Researcher: A tyrosine, set between a glycine and a phenylalanine, stands out on one strand of our target, a 4'-phosphopantetheinyl transferase domain-containing protein from Cytophagales.

The target sequence is: MVPGIDLVDLNDPLLKKREKNALRLITNPDDEFVDHSDFWYLWTAKEAVFKYHRELTNFTPKEIPIKLQRINNQVLFASKQIEGYFKVTNDVIVAICHGESEDTDFQLITCEDKHQSEKIRRKLEEYLIETYELDCKIISDGDGLPILSSTGQSVSFTHHFHHMAFAFDKKELIKSLPH

The starting nanobody is: QVQLVESGGGSVQAGGSLRLSCAASGNTQGILAMGWFRQAPGKEREGVAALRFVLGETYYADSVKGRFTVSLDNAKNTVYLQMNSLKPEDTALYYCAASTRPARSSWSLPSRYNYWGQGTQVTVSA

The two are predicted to dock like this:
């Protein structure tokens, strides 16, 4: 399985086009949140869960229940068996979720908005060398999804405005190393 | 970096009660569960109780069910272990642990926990 990840960069001026009634358009009856100020938390959590459930064909936020709760000096979320949290830095919200068996590694990266798809792939390749001594490329599988050339393991990418991030299950990666 | 600090240990006679506390500080983002483990001399560390934060689920070893209760005081960022009807067999060093993964079927496995406290001693005399 691949971890679910999504980010929203609140510095994007295009986000100001969102209307305050947009919350009703994405809300599931089982959602738990405080009020409209939670809109981007709710949105990014639903997107992260959608990416985790690779079998879903369309992103339909109303069909993805999210329970937000502020616990232990952080914001957490759950969707059925999946749990996640947020990293919030300087108007960037990153939602990360995984199942019980995953051990997620992720990095948030500032970048210019040009060539983000190529840059994030190069950044992950560099990170794998530096952190895991793994020299491999990011390629596409038969469905166009990003995988490691060395292991066939899936990876997740997200980007918005001036930020991008990658995520993967490091437990699966460590098991595949030559040692 | 997360720091876990246990407190509330001590000596008590059989049938007595103690409440252990575990305060979490530092960068706690991504912690999804916290649990209590114990280790008696010459034995392996064993799971005692765990709390899954968002869904509020609790888990207990069979040996402590009905006697121990794990809970969270969210205002203080503190997890408690209320230990009632204590037995000499409960004598151990008690550790708080925190996990970045959901604590469900694997709640009692020490390898599933990323952060550990230094432990607090509980001694139950006959």
């Amino acid at each position: 399985m691949v971890p679910g990840i999504d980010l929203v960069d609140l510095n994007d001026p295009l986000l100001k086009k969102r209307e305050k009634n947009a919350l009703r358009l994405i809300t599931n009856p089982d959602d738990e949140f405080v009020d409209h100020s939670d809109f981007w938390y709710l949105w990014t959590a639903k997107e992260a869960v959608f990416k985790y459930h690779r079998e879903l064909t369309n992103f339909t936020p109303k069909e993805i229940p999210i329970k937000l709760q502020r616990i232990n000096n952080q914001v957490l979320f759950a969707s059925k068996q999946i749990e996640g949290y947020f990293k919030v830095t300087n108007d960037v919200i990153v939602a990360i979720c995984h199942g019980e068996s995953e051990d997620t590694d992720f990095q948030l990266i500032t970048c210019e908005d040009k060539h983000q798809s190529e840059k994030i792939r190069r950044k992950l390749e560099e990170y794998l060398i530096e952190t895991y001594e793994l020299d491999c490329k990011i390629i596409s599988d038969g469905d166009g999804l990003p995988i490691l050339s060395s292991t066939g393991q899936s990876v997740s990418f997200t980007h918005h405005f001036h930020h991008m991030a990658f995520a993967f299950d490091k437990k699966e990666l460590i098991k595949s190393l030559p040692h | 970096q997360v720091q876990l600090v246990e407190s509330g240990g001590g000596s008590v006679q059989a049938g007595g009660s103690l409440r252990l506390s575990c305060a979490a500080s530092g960068n706690t983002q991504g912690i999804l569960a916290m649990g209590w483990f114990r280790q008696a001399p010459g034995k392996e560390r064993e799971g005692v109780a765990a709390l899954r934060f968002v869904l509020g689920e609790t888990y207990y070893a069979d040996s402590v069910k009905g006697r121990f209760t794990v809970s969270l005081d969210n205002a203080k960022n503190t997890v408690y272990l209320q230990m009632n009807s204590l037995k000499p067999e409960d004598t151990a060093l008690y550790y708080c642990a925190a996990s970045t993964r959901p604590a469900r079927s694997s709640w009692s496995l020490p390898s599933r926990y990323n952060y550990w406290g230094q432990g607090t001693q509980v001694t139950v005399s006959a």

Modeller: That tyrosine is Y85, with both chains numbered sequentially rather than by an antibody scheme. Every structure and outcome here is a model's prediction, plausible but unmeasured. The starting nanobody, our initial template, has no reliable placement on the target.

Researcher: Is binding lost with Q29F, in the binder's CDR1?

Modeller: Yes, predicted binding declines. Neither the polar glutamine nor the aromatic phenylalanine gives a trustworthy pose, so no contact explains the drop.

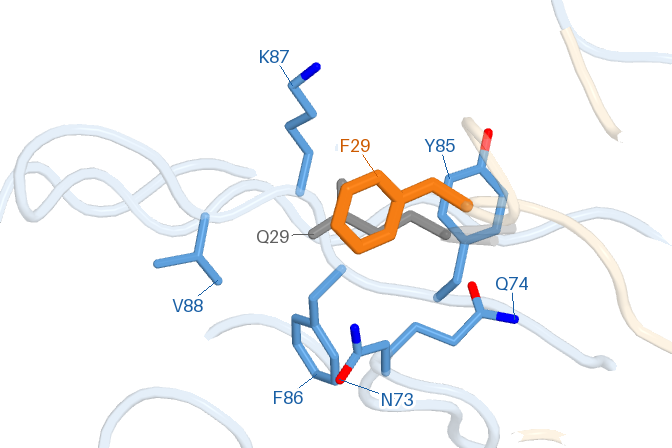
Q29F near target Y85 and K87, with the old side chain gray, the new one orange and target residues blue. Each close-up shows one of several predicted models, with close polar atoms joined by dashes; the discussion ignores those that don't recur across predictions.

Researcher: Does the P102S variant, changed in CDR3, hold on more tightly?

Modeller: Seemingly not; its predicted grip stays similar. Serine should make the loop more flexible than proline does, but the placement remains uncertain, and the template stays.

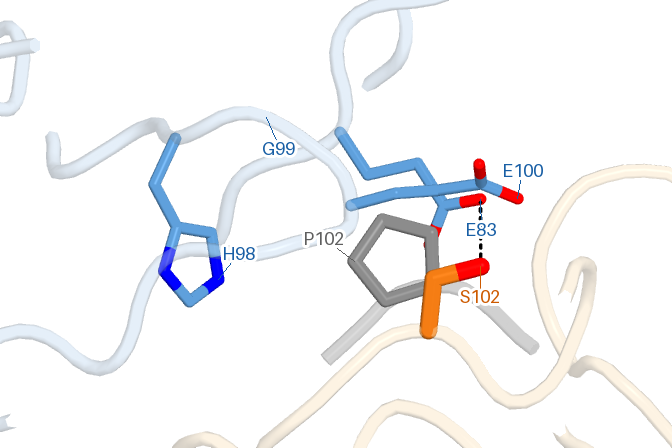
P102S with target E83, G99 and E100.

Researcher: Does R112F, also in CDR3, reduce affinity?

Modeller: No, it leaves predicted affinity about as is. The phenylalanine only grazes target E100, an acidic loop residue with little to offer a ring. We keep arginine.

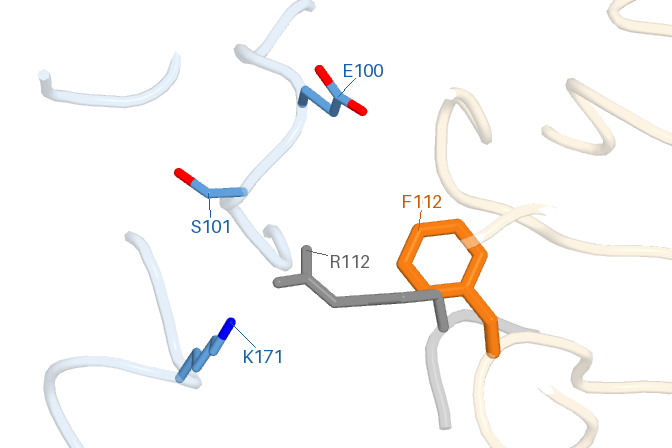
R112F with target E100 and K171.

Researcher: Would Q29W disrupt binding?

Modeller: Yes, modelled binding suffers. Tryptophan, like phenylalanine, leaves the binder without a dependable pose. Large rings may not suit this position, though there are no contacts to show why.

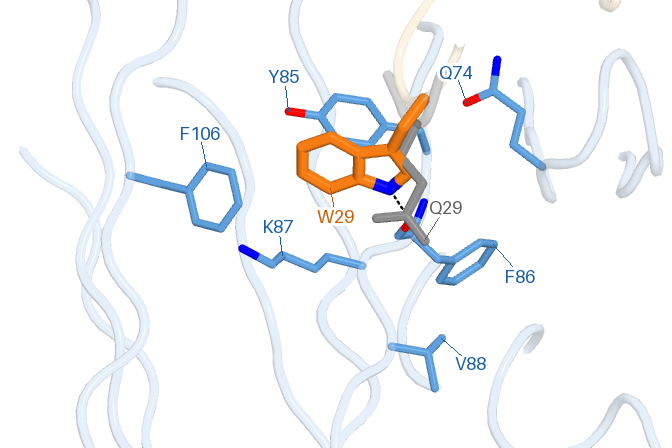
Q29W with target Q74, Y85 and K87.

Researcher: Is the R52H variant, in CDR2, a stronger or weaker binder than the template?

Modeller: Weaker, by prediction. Histidine is shorter than arginine and mostly uncharged, but with both poses uncertain, I can't tie the loss to a target residue.

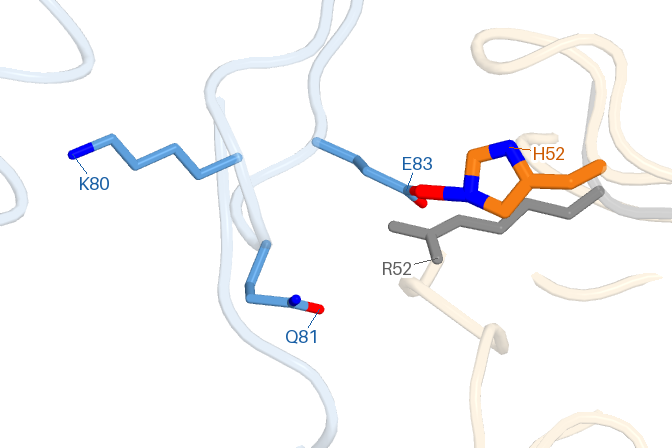
R52H with target Q81 and E83.

Researcher: Consider P102K. Does it raise, lower or preserve binding?

Modeller: It lowers predicted binding. A long, charged side chain replaces the compact ring, and the binder still has no clear placement, leaving the cause open.

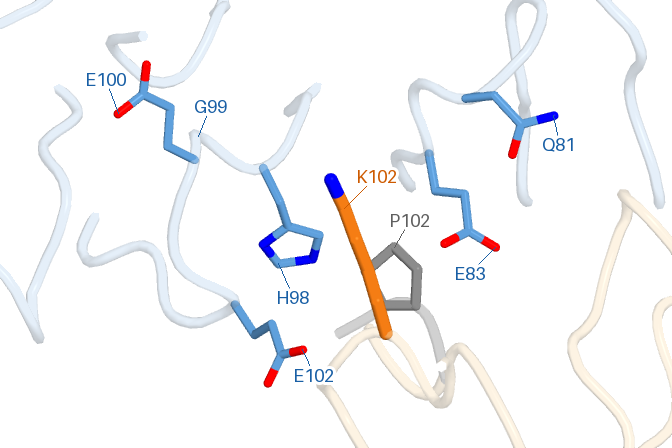
P102K with target E83, E100 and E102.

Researcher: Is binding lost with Q29L?

Modeller: No, the model predicts a gain. Where glutamine gave no clear pose, leucine rests against target Y85 and K87. The tyrosine ring and the lysine's hydrocarbon stem plausibly suit a medium-sized nonpolar side chain better than a bulky aromatic one. This becomes the template.

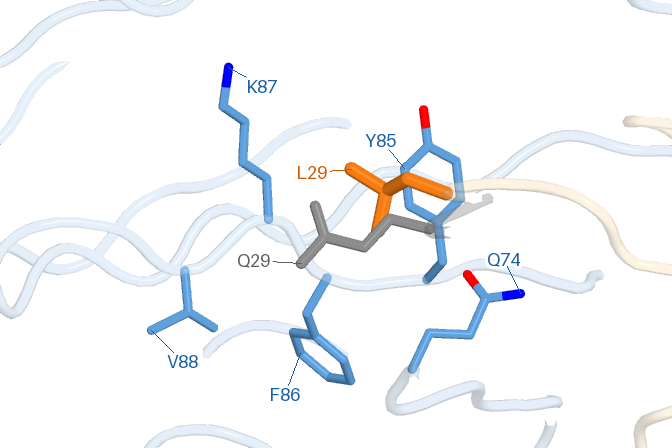
Q29L with target Y85 and K87.

Researcher: Does the P102H variant hold on more tightly?

Modeller: Seemingly not; its predicted grip loosens sharply. In the new template, binder P102 nestles against target E83, G99 and E100, and with histidine the pose becomes unreliable. That close approach may leave little room for a larger side chain.

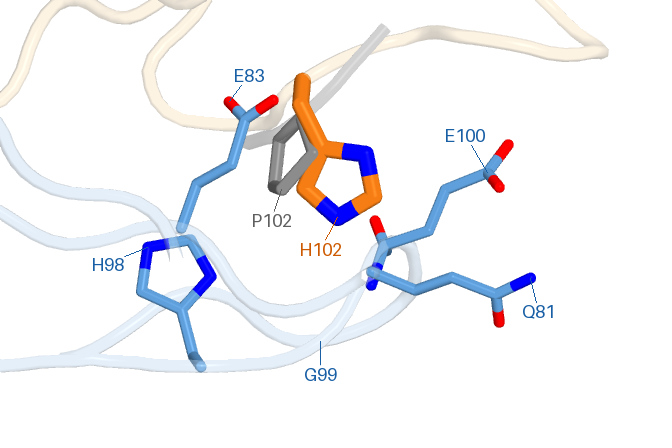
P102H with target E83, G99 and E100.

Researcher: Does F53L, in CDR2, reduce affinity?

Modeller: No, it raises predicted affinity greatly. Leucine touches the same target residues as phenylalanine: I71, N72 and L76. Elsewhere, binder L32 gains contact with target G84, and binder R52 trades its packing on E83 for hydrogen bonds to the side chain and backbone of Q81. Binder L55 leaves target K67, and P102 leaves E100. My inference is that the smaller residue lets the loops settle better around this largely hydrophobic patch. The template now carries Q29L/F53L.

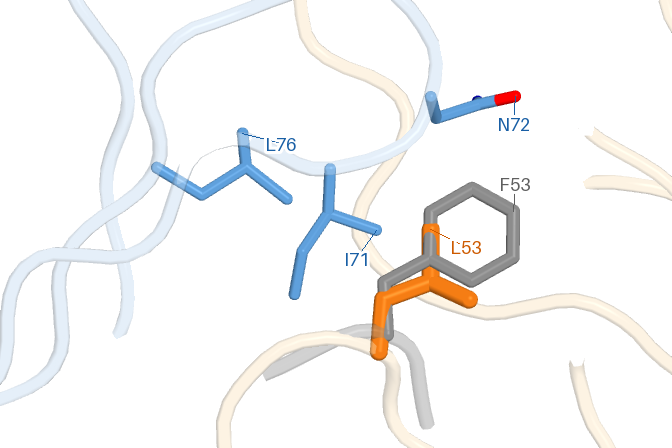
F53L with target I71, N72 and L76.

Researcher: Would L29S disrupt binding?

Modeller: Yes, predicted binding weakens. Leucine lies against target Y85 and K87, whereas serine merely brushes Q74, Y85 and F86. It is probably too short and polar to cover that surface.

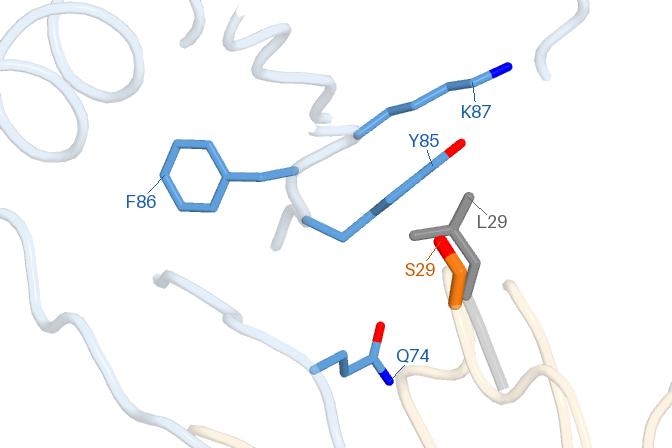
L29S with target Q74, Y85, F86 and K87.

Researcher: Is the L55Y variant, in CDR2, stronger or weaker than the template?

Modeller: Much weaker, in the model. Leucine contacts target A78 and E83. Tyrosine keeps A78, gives up E83, reaches K67 and makes a backbone hydrogen bond to Q69. Binder L72, R101 and P102 also gain contacts, but binder R52 loses its hydrogen bonds to target Q81, and L32 leaves G84. The ring seems to shift the interface, forfeiting more than it gains.

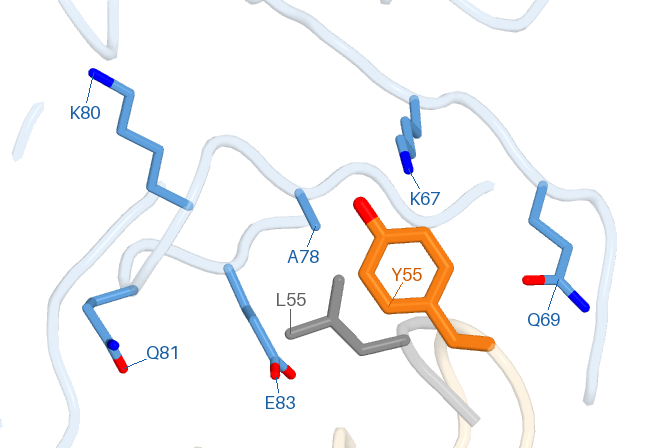
L55Y with target K67, Q69, A78 and E83.

Researcher: Consider R52K. Does it raise, lower or preserve binding?

Modeller: It lowers predicted binding steeply. Lysine keeps the salt bridge to target E83 but loses arginine's hydrogen bonds to Q81. Binder V54 also lets go of target K67, and L32 of G84, while binder L55 and T100 find new partners. Charge alone appears insufficient: arginine's broad guanidinium group can engage Q81 and E83 together.

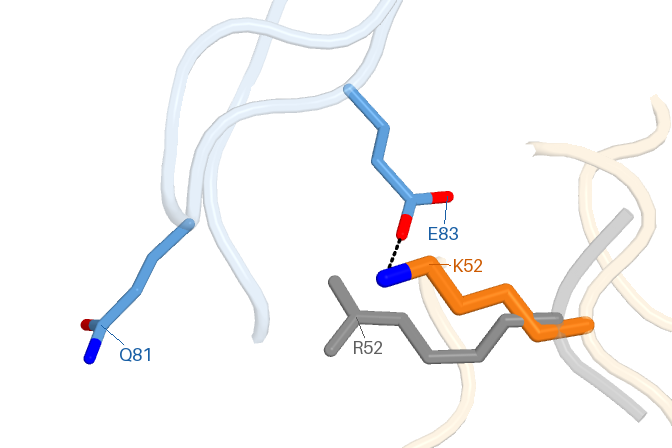
R52K with target Q81 and E83.

Researcher: Is binding lost with R104Y, in CDR3?

Modeller: No, it's predicted to improve. Tyrosine retains arginine's contact with target Q81 and its backbone hydrogen bond to E100, and now also lies against E100. Binder L55 loses touch with target E83. A flat ring covering these side chains may be worth more here than a positive charge. The template becomes Q29L/F53L/R104Y.

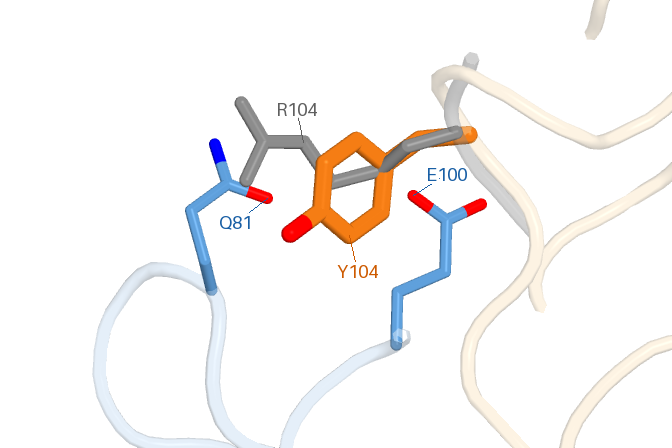
R104Y with target Q81 and E100.

Researcher: Does the L53W variant hold on more tightly?

Modeller: Seemingly not; its modelled grip is far looser. Leucine fits against target I71 and L76, while tryptophan leaves no credible pose. Since phenylalanine also trails leucine here, this patch probably has limited room for rings.

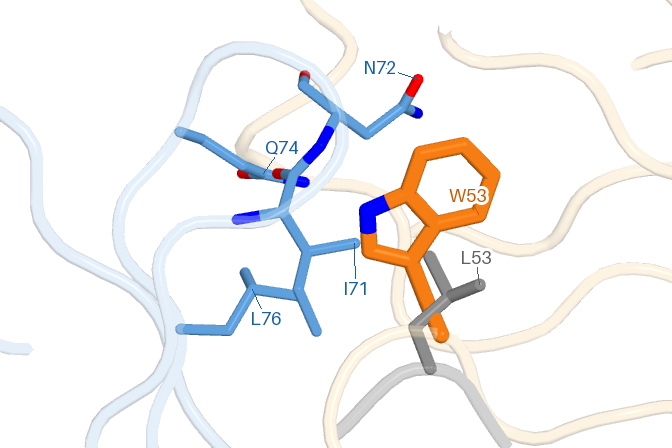
L53W, laid onto the earlier design's pose, with target I71, N72 and L76.

Researcher: Does P102A reduce affinity?

Modeller: Yes, it reduces predicted affinity. Proline sits against target E83 and G99, while alanine only skims them, along with H98 and E100. Binder R101 loses target E102, Y104 loses Q81, and R112 loses its hydrogen bond to the E100 backbone. Proline likely both fills the space and shapes CDR3, although serine makes little difference in the earlier step that lacks a clear pose.

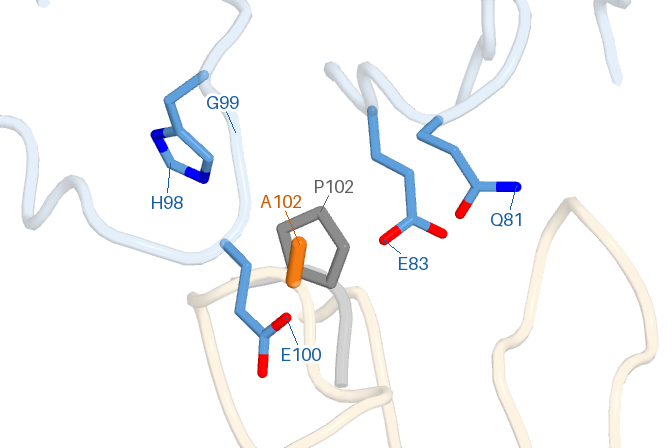
P102A with target E83, H98, G99 and E100.

Researcher: Would L55H disrupt binding?

Modeller: Yes, predicted binding is badly disrupted. Histidine gives up leucine's contact with target A78, instead touching K67 and making a backbone hydrogen bond to Q69. Binder T100 and Y104 gain hydrogen bonds, but R52 loses its bond to the target's Q81 side chain, and V54 releases K67. As with tyrosine, a ring here appears to pull CDR2 out of its favorable arrangement.

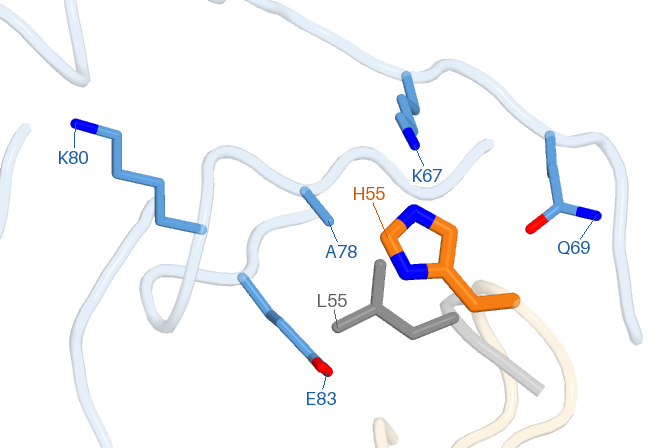
L55H with target K67, Q69 and A78.

Researcher: Which design comes out best overall?

Modeller: The one carrying the replacements Q29L/F53L/R104Y. It is predicted to bind far better than the start, with moderate confidence in its interface.

Its sequence is: QVQLVESGGGSVQAGGSLRLSCAASGNTLGILAMGWFRQAPGKEREGVAALRLVLGETYYADSVKGRFTVSLDNAKNTVYLQMNSLKPEDTALYYCAASTRPAYSSWSLPSRYNYWGQGTQVTVSA

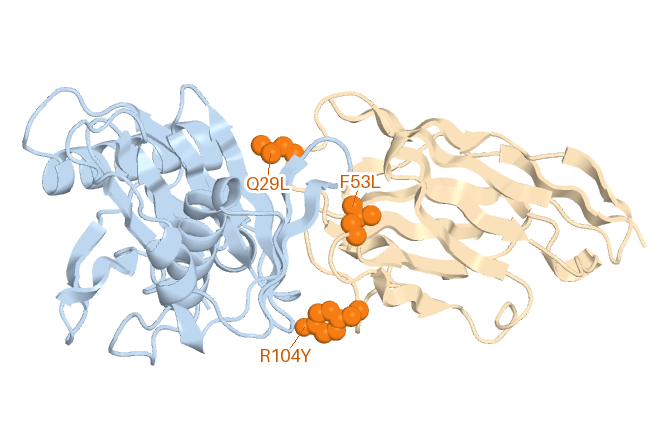
The final complex, with the target pale blue, the binder pale orange and side chains that differ from the start as orange spheres.

Researcher: What does this target want from a binder?

Modeller: The predictions favor medium-sized aliphatic side chains along the target's strands: binder L29 on Y85 and K87, L53 on I71 and L76, and L55 on A78. They favor arginine at binder position 52, linking target Q81 and E83, proline at 102 against E83 and G99, and tyrosine at 104 across Q81 and E100.

Hydrogen bonds from positions the steps leave unchanged complete the modelled interface. The backbone of binder T28, G30 and I31 engages target Q74, that of V54 engages K67, and binder S105 and S106 hold E100.

The predictions argue against rings at binder positions 29, 53 and 55, serine at 29, lysine or histidine at 52, and lysine, histidine or alanine at 102. They also caution against gaining new contacts at the expense of the link between binder R52 and target Q81.